# Nanobody mutations against a Geoglobus TOPRIM domain-containing protein

Target, the TOPRIM domain-containing protein from Geoglobus (possibly a single domain of it): MIGLREFEKLLRLIEELRIESESGAVILVEGRKDTIALRKLGVRGEIIETSTTSNHSIFDAVGERKVVIFTDWDNKGKKLKTRLSELFRNADTGIWDGVSAITGRYIHSVEELPDFIESLYIHHRKRM

Starting nanobody, numbered sequentially rather than by an antibody scheme: QVQLQESGGGLVQAGSSLRLACAATGSTFGIGIMGWYRQAPGKQRGMVAIITDSGETDYADSVKGRFTISRDNAKNTVYLQMNSLKPEDTATYYCHAFEFSSGLGGIAIRGYWGQGTQVTVSS

Computed backbone of the complex, before any changes:
Amino acid sequence: MIGLREFEKLLRLIEELRIESESGAVILVEGRKDTIALRKLGVRGEIIETSTTSNHSIFDAVGERKVVIFTDWDNKGKKLKTRLSELFRNADTGIWDGVSAITGRYIHSVEELPDFIESLYIHHRKRM
Amino acid sequence: QVQLQESGGGLVQAGSSLRLACAATGSTFGIGIMGWYRQAPGKQRGMVAIITDSGETDYADSVKGRFTISRDNAKNTVYLQMNSLKPEDTATYYCHAFEFSSGLGGIAIRGYWGQGTQVTVSS
């Protein structure tokens, strides 16, 4: 289980994601389970599920807005992140980098984040 | 809405001590983690010390042994005792708090920042 410092940093990264979304950024995820996970974490702005949306449609929907790439961090998710970064040169991948660095030994997908964060919250409260 | 009010910053000589305080008001739920961050001009904001409502702490390596974080849960107030201050401790110090609540579909977590308090350490 990750320590307090990494847990707190993970929470701050999720807060950054929420702030980007509230500021009008479009978040690109793989599929619907990822959208559901991010809604549980309080992300409320536009999310596009790239597995069911063509690149043309993504490009049209995004327009000139900032893009945040938040795919899974398994092999498939990493390849998708790279491809989306090439399509959207201005996309933010910094939040992905931070979250995958903290969590990547334990989970590999966005959909796993809510339960993982809850388990960390319980673990650190029990150390009391 | 949670509001964070920092106090205790100032200008001091190297080797001196300061005690920062940050009071959180307006929380409807519980504040589970509080902490201090600092930012010097031209640098990124970095963690100094954090503390949970159970008293678990962590510190940046650069302040271990000199700084002590503590918390009064009844007042939702976090303190930073800064001893043996060095010029490199000069920065704006920001309070941060995570409010944890039970929401639909799990635990909701929201972060809040204070406005910051200046600490300047002269040689």

All structures and binding changes described here are computational predictions, not experimental observations.

## Trial 1: Thr57→Val

Thr57, in the binder's CDR2, only grazes the target's Leu4. With valine there, predicted binding is essentially unchanged, and the starting design remains the current lead. Valine is similar in shape and just as peripheral, which suggests the threonine hydroxyl matters little.

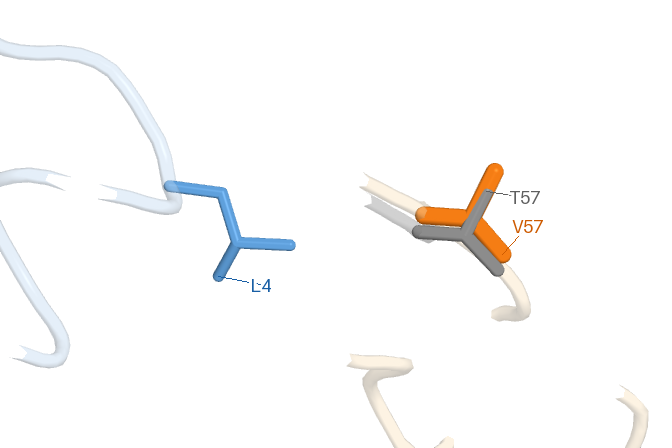
Thr57→Val beside target Leu4, with the old side chain gray, the new one orange and target residues blue. These views use one predicted model apiece and draw its polar contacts as dashes; the discussion ignores those that don't recur across predictions.

## Trial 2: Arg110→Lys

In CDR3, Arg110 forms a salt bridge with the target's Glu22. The lysine variant scores about level with the current lead and is not kept. Lysine loses the bridge and merely brushes target Glu15 and Arg18, so that ion pair appears dispensable.

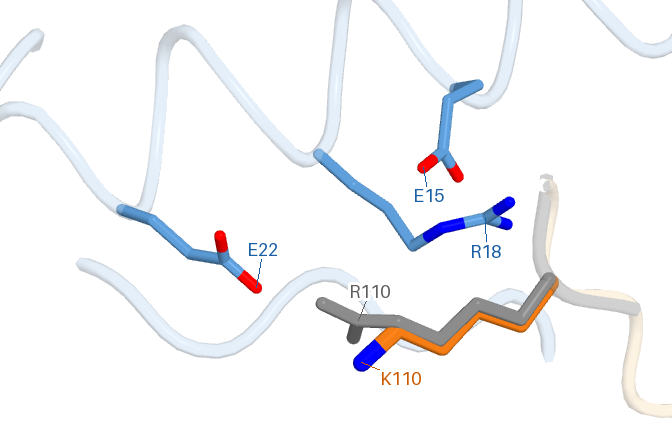
Arg110→Lys with target Glu15, Arg18 and Glu22.

## Trial 3: Gly32→Tyr

Gly32 in CDR1 has no lasting contact with the target. Tyrosine is predicted to improve binding, and this variant becomes the current lead.

The new ring lies against target Phe7, Leu11 and Tyr121, probably covering a hydrophobic patch that glycine leaves open. CDR3 adjusts as well: Phe100 reaches target Ile117 and Ser102 hydrogen-bonds to target Glu118, while Ile107 loses contact with target Glu118 and Tyr121.

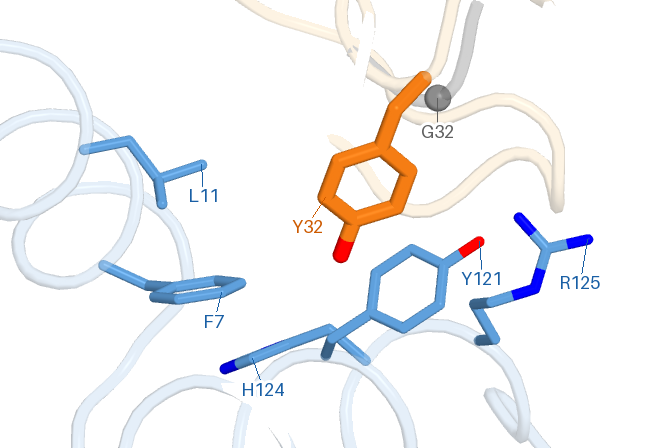
Gly32→Tyr with target Phe7, Leu11, Tyr121, His124 and Arg125.

## Trial 4: Ile50→Thr/Ser54→Pro

Both positions are in CDR2, where Ile50 rests against the target's Leu4 and Glu8, and Ser54 skims its His124, Arg125 and Arg127. The double mutant is a much poorer predicted binder and is dropped.

Thr50 keeps Glu8 but loses Leu4, while Pro54 meets target Arg125 and Met128. In CDR3, Ile107 lets go of target Lys40 and Leu41, and Phe100 of target Ile117. Lost hydrophobic cover on Leu4 or a proline-constrained loop could be responsible, but neither mutation is tested alone.

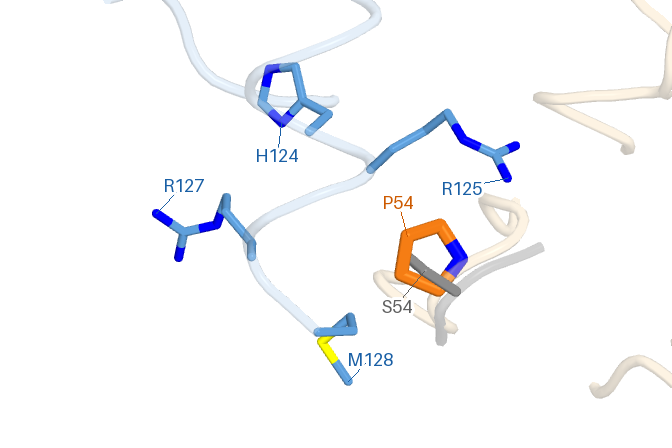
Ser54→Pro with target His124, Arg125, Arg127 and Met128.

## Trial 5: Gly111→Thr

The backbone of Gly111 in CDR3 hydrogen-bonds to the target's Glu15. Threonine leaves predicted binding about the same and is not carried forward. It leans against Glu15 in place of that bond. Elsewhere, binder His96 gains a hydrogen bond to target Glu8 and binder Ser102 loses one to target Glu118, so gains and losses may cancel.

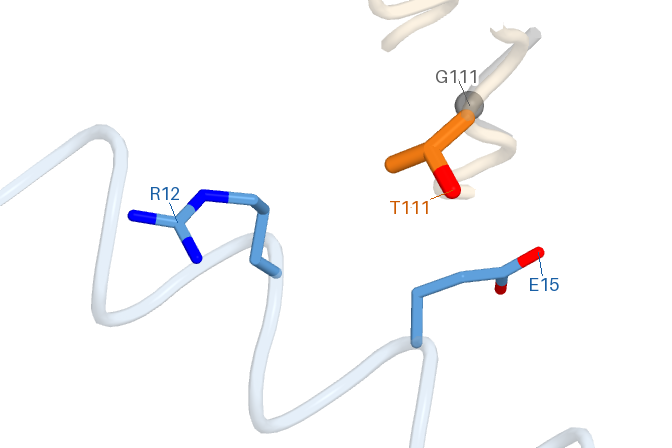
Gly111→Thr with target Arg12 and Glu15.

## Trial 6: Asp58→Ile

Asp58 in CDR2 sits against the target's Arg5 and forms a salt bridge with it. Isoleucine is predicted to impair binding severely, so the aspartate stays.

Ile58 touches target Leu4 and Arg5 but cannot pair with the arginine's charge. The binder also loses Met47's contact with Arg5 and the hydrogen bonds from Tyr37 to target Arg12 and from Glu56 to target His124. The salt bridge likely holds this side of the interface in place.

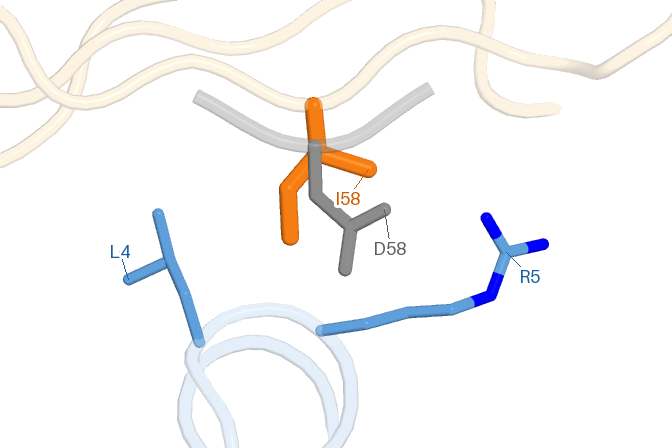
Asp58→Ile with target Leu4 and Arg5.

## Trial 7: Phe29→Ser

Phe29 in CDR1 makes no consistent contact with the target. The serine variant scores above the current lead and replaces it.

Ser29 does not engage the target either, although binder framework residue Asp61 gains a salt bridge to target Arg5. The effect may be indirect, through the shape of CDR1, but the contacts at position 29 do not explain it.

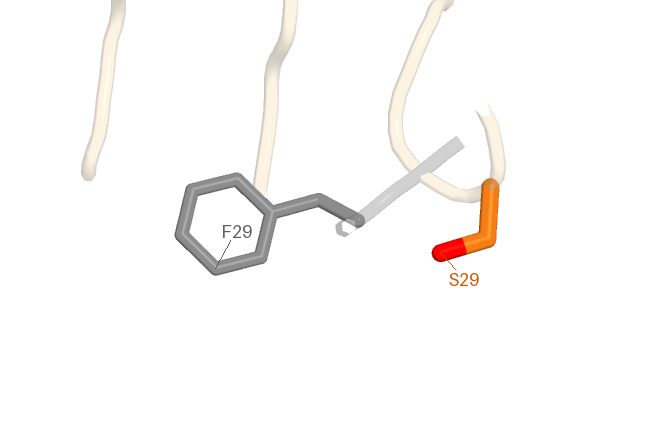
Phe29→Ser, with the old binder laid onto the new pose and no target residue near enough to draw.

## Trial 8: Gly111→Thr

This mutation returns on a lead that now carries Ser29, with Gly111 still bonded through its backbone to the target's Glu15. Predicted binding is reduced, and glycine is retained.

Threonine again trades the bond for simple contact. This time binder Ile109 also loses its backbone hydrogen bond to target Arg18, and binder Phe98 its contact with Glu15. A branched side chain may disturb this stretch of CDR3, at a cost that depends on the rest of the design.

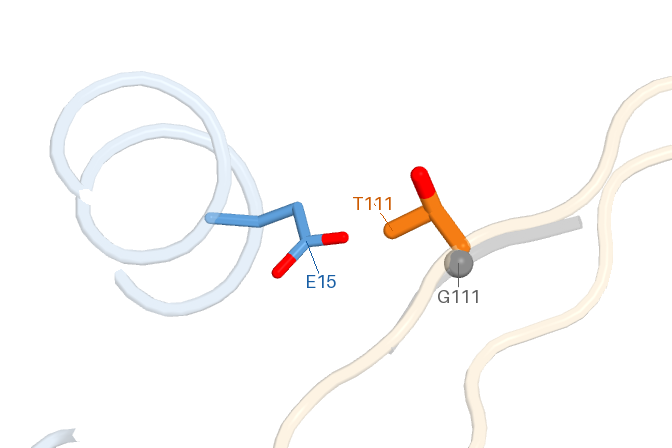
Gly111→Thr with target Glu15.

## Trial 9: Ile109→Glu

Ile109 in CDR3 nestles against the target's Leu11 and Ile14, and its backbone hydrogen-bonds to target Arg18. Glutamate is predicted to diminish binding sharply and is rejected.

The variant cannot be placed reliably on the target, so its contacts are unknown. A likely cause is the cost of putting a charge against two hydrophobic side chains, close to the target's acidic Glu15.

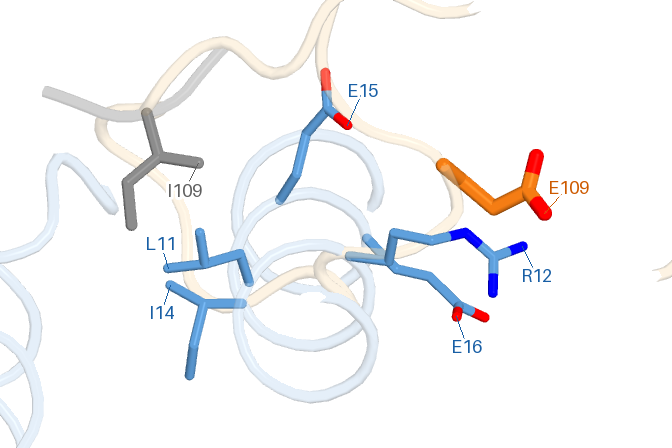
Ile109→Glu, laid onto the earlier design's pose, with target Leu11, Arg12, Ile14, Glu15 and Glu16.

## Trial 10: Ile107→Asp

Ile107 in CDR3 contacts the target's Leu41, Pro114, Ile117 and Glu118, and shares a main-chain hydrogen bond with its Lys40. The aspartate variant is a poorer predicted binder, and the current lead stands.

Asp107 gives up these interactions and only grazes target Leu41 and Gly42. A short acid probably suits neither the largely nonpolar surface nor the negative charge of Glu118.

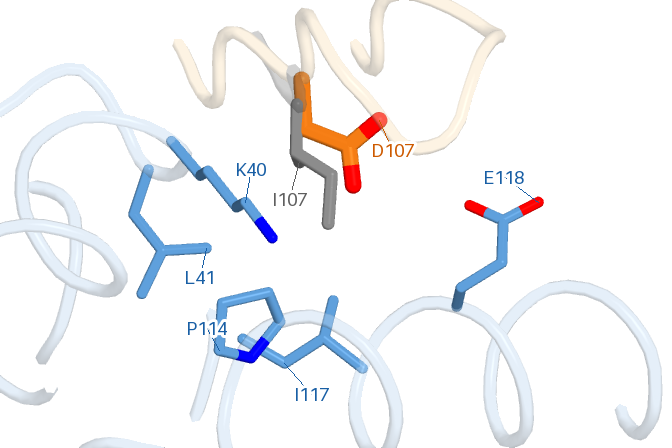
Ile107→Asp with target Lys40, Leu41, Pro114, Ile117 and Glu118.

## Trial 11: Phe100→Leu/Ser102→Gln

In CDR3, Phe100 lies against the target's Leu11, Ile117 and Tyr121, and Ser102 against its Glu118. Together the mutations are predicted to impair binding, and neither is kept.

Leu100 holds Leu11 and Tyr121 but falls short of Ile117, and binder Ile107 loses target Leu41. Gln102 hydrogen-bonds to Glu118 and touches Tyr121. Thinner hydrophobic packing is a plausible cause, though the two effects cannot be separated.

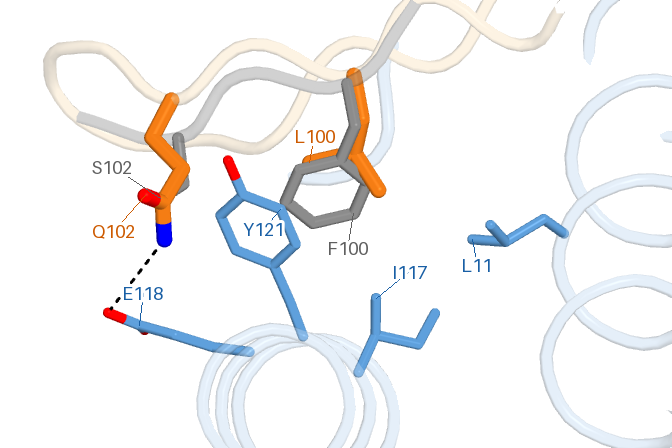
Phe100→Leu/Ser102→Gln with target Leu11, Ile117, Glu118 and Tyr121.

## Trial 12: Phe98→Ser

Phe98 in CDR3 spans the target's Glu8, Leu11, Arg12 and Glu15. With serine, predicted binding is about unchanged, and the mutation is not adopted.

Ser98 retains only a faint contact with Leu11, but binder Tyr32 now settles against Leu11 and binder His96 against Arg12. These neighbors may compensate, and a large ring may gain little on such a charged stretch of helix.

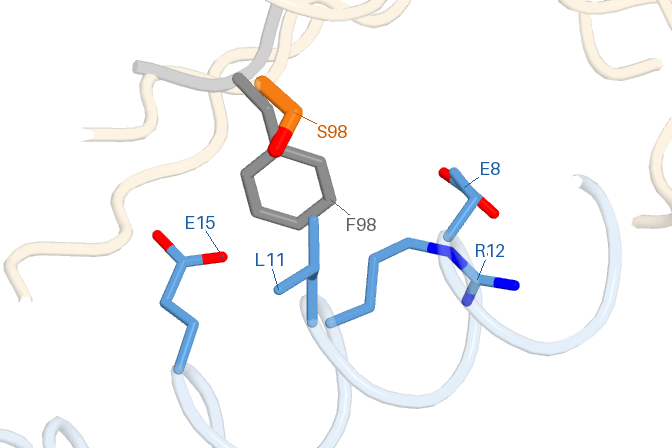
Phe98→Ser with target Glu8, Leu11, Arg12 and Glu15.

## Trial 13: Arg110→Ser

In the current lead, CDR3's Arg110 lies near the target's Arg18, another positive charge. The serine variant scores below the lead and is set aside.

Ser110 hardly reaches Arg18, and binder Glu56 loses some contact with target His124. Relieving the charge repulsion is evidently not enough. Since lysine was tolerated in an earlier design, a long or basic side chain may be useful here, although the contacts do not show why.

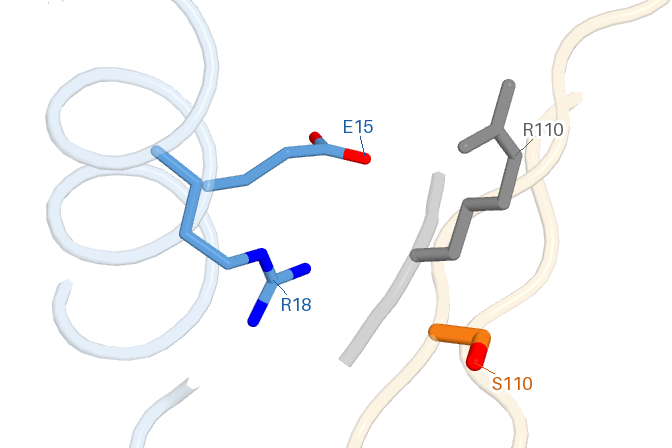
Arg110→Ser with target Glu15 and Arg18.

## Trial 14: Gly106→Leu

Gly106 in CDR3 makes only glancing contact with the target's Lys40. Leucine has no clear effect on predicted binding, so the current lead is retained. It does rest against Lys40, but covering a flexible, probably exposed lysine seems to add little.

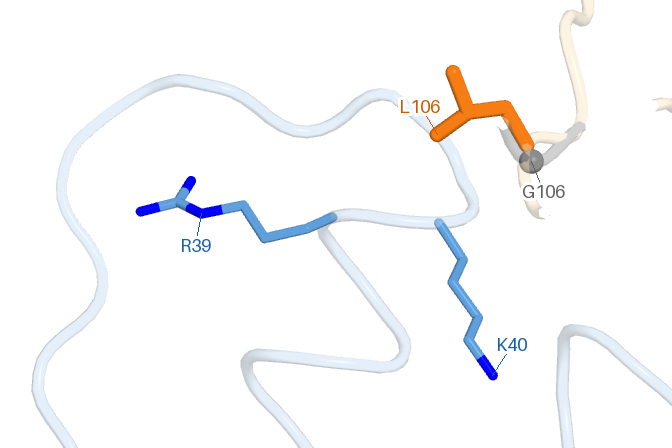
Gly106→Leu with target Arg39 and Lys40.

## Trial 15: Phe98→Ile/Ala108→Leu

Within CDR3, Phe98 contacts the target's Glu8, Leu11, Arg12 and Glu15, while Ala108 has no persistent partner on the target. The pair is predicted to boost binding, and both mutations enter the current lead.

Ile98 keeps Glu8 and Leu11, and Leu108 stays clear of the target. As with serine at 98, binder Tyr32 gains contact with Leu11 and binder His96 with Arg12. Isoleucine may make room for them while preserving packing that serine loses, or Leu108 may influence the loop's shape. Neither mutation can be credited alone.

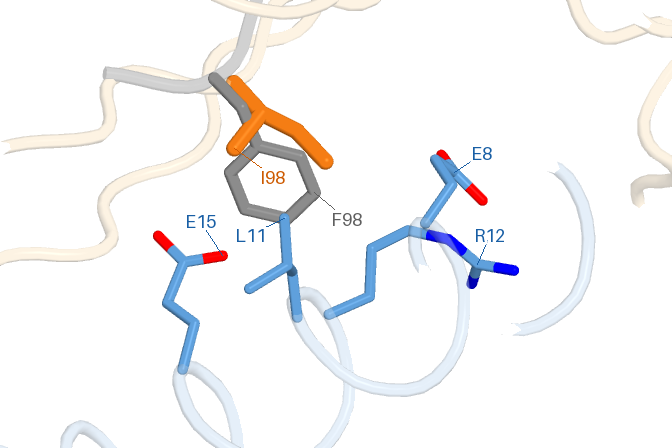
Phe98→Ile with target Glu8, Leu11, Arg12 and Glu15.

## Trial 16: Asp53→Gly

Asp53 in CDR2 just brushes the target's Arg125. The glycine variant scores about the same as the current lead and is not taken forward. Gly53 makes no regular contact, while binder Ser54 gains a hydrogen bond to the backbone of target Arg127. The aspartate appears to contribute little, despite the nearby positive charge.

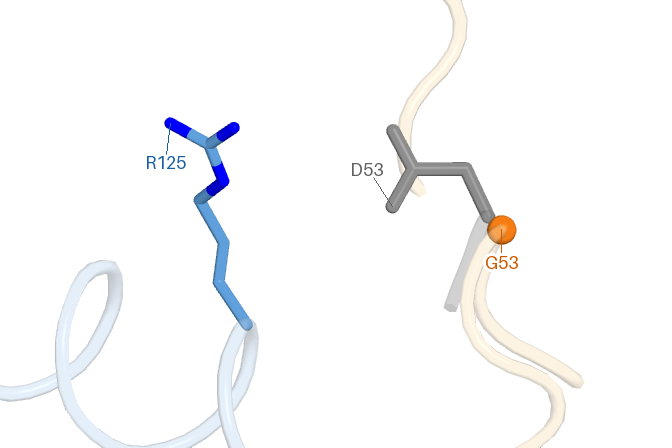
Asp53→Gly with target Arg125.

## Trial 17: Glu56→Gln/Ile107→Glu

Glu56 in CDR2 contacts the target's Leu4, His124 and Arg127, with a hydrogen bond to His124. Ile107 in CDR3 touches target Leu41, Pro114 and Glu118 and bonds to the Lys40 backbone. Predicted binding is greatly reduced, and both mutations are discarded.

The nanobody shifts on the target. Gln56 only skims target Glu8, Glu107 moves to target Gly42 and a salt bridge with target Arg44, and binder Tyr37 loses its hydrogen bonds to target Glu8 and Arg12. The result fits the poor showing of aspartate at 107, but Gln56 may share the responsibility.

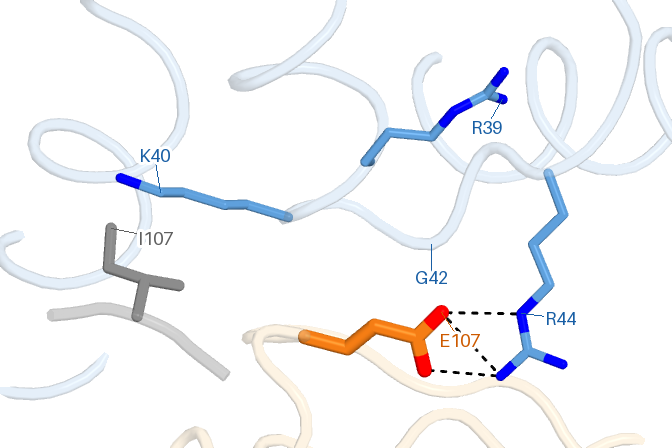
Ile107→Glu, with the old binder laid onto the new pose, beside target Arg39, Lys40, Gly42 and Arg44.

## The final design: Phe29→Ser/Gly32→Tyr/Phe98→Ile/Ala108→Leu

The best design overall comes from trial 15. It is a far better predicted binder than the starting nanobody, and its interface is modelled with confidence.

Final sequence: QVQLQESGGGLVQAGSSLRLACAATGSTSGIYIMGWYRQAPGKQRGMVAIITDSGETDYADSVKGRFTISRDNAKNTVYLQMNSLKPEDTATYYCHAIEFSSGLGGILIRGYWGQGTQVTVSS

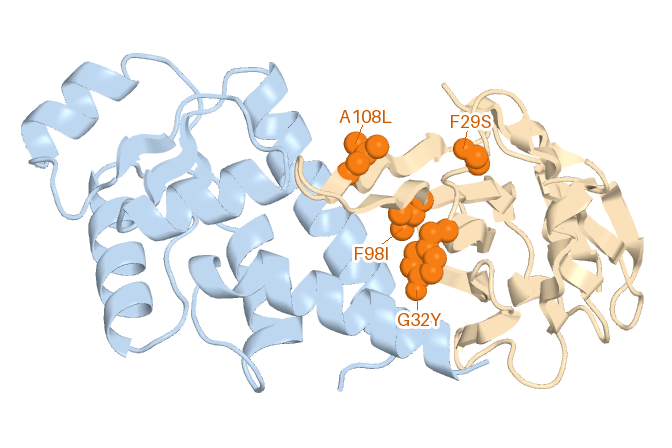
The final complex, with the target pale blue, the binder pale orange and side chains that differ from the start as orange spheres.

## What the target wants from a binder

The predictions favor hydrophobic cover for the mostly helical surface formed by the target's Phe7, Leu11, Ile14, Leu41, Pro114, Ile117 and Tyr121. The binder supplies it with an aromatic residue at 32 and isoleucines at 107 and 109. Phe100 also contributes, though it is changed only as part of a pair. Position 98 needs no ring, and isoleucine serves well alongside Leu108.

Around that surface, the predictions favor matched polar groups. An acid at binder position 58 pairs with target Arg5, joined by Asp61. The final design also keeps binder Tyr37 hydrogen-bonded to target Glu8 and Arg12, binder Glu56 to target His124, and binder Ile50 against target Leu4, although none is tested alone. Backbone hydrogen bonds from binder residues 107, 109 and 111 reach target Lys40, Arg18 and Glu15, respectively. Serine is preferred to phenylalanine at binder position 29, away from the interface.

The predictions argue against acids at binder positions 107 and 109, a hydrophobic replacement for Asp58, serine at 110 and the Thr50/Pro54 combination. Threonine at 111 is neutral at best, and the mutations tried at 53, 57 and 106 bring no predicted gain.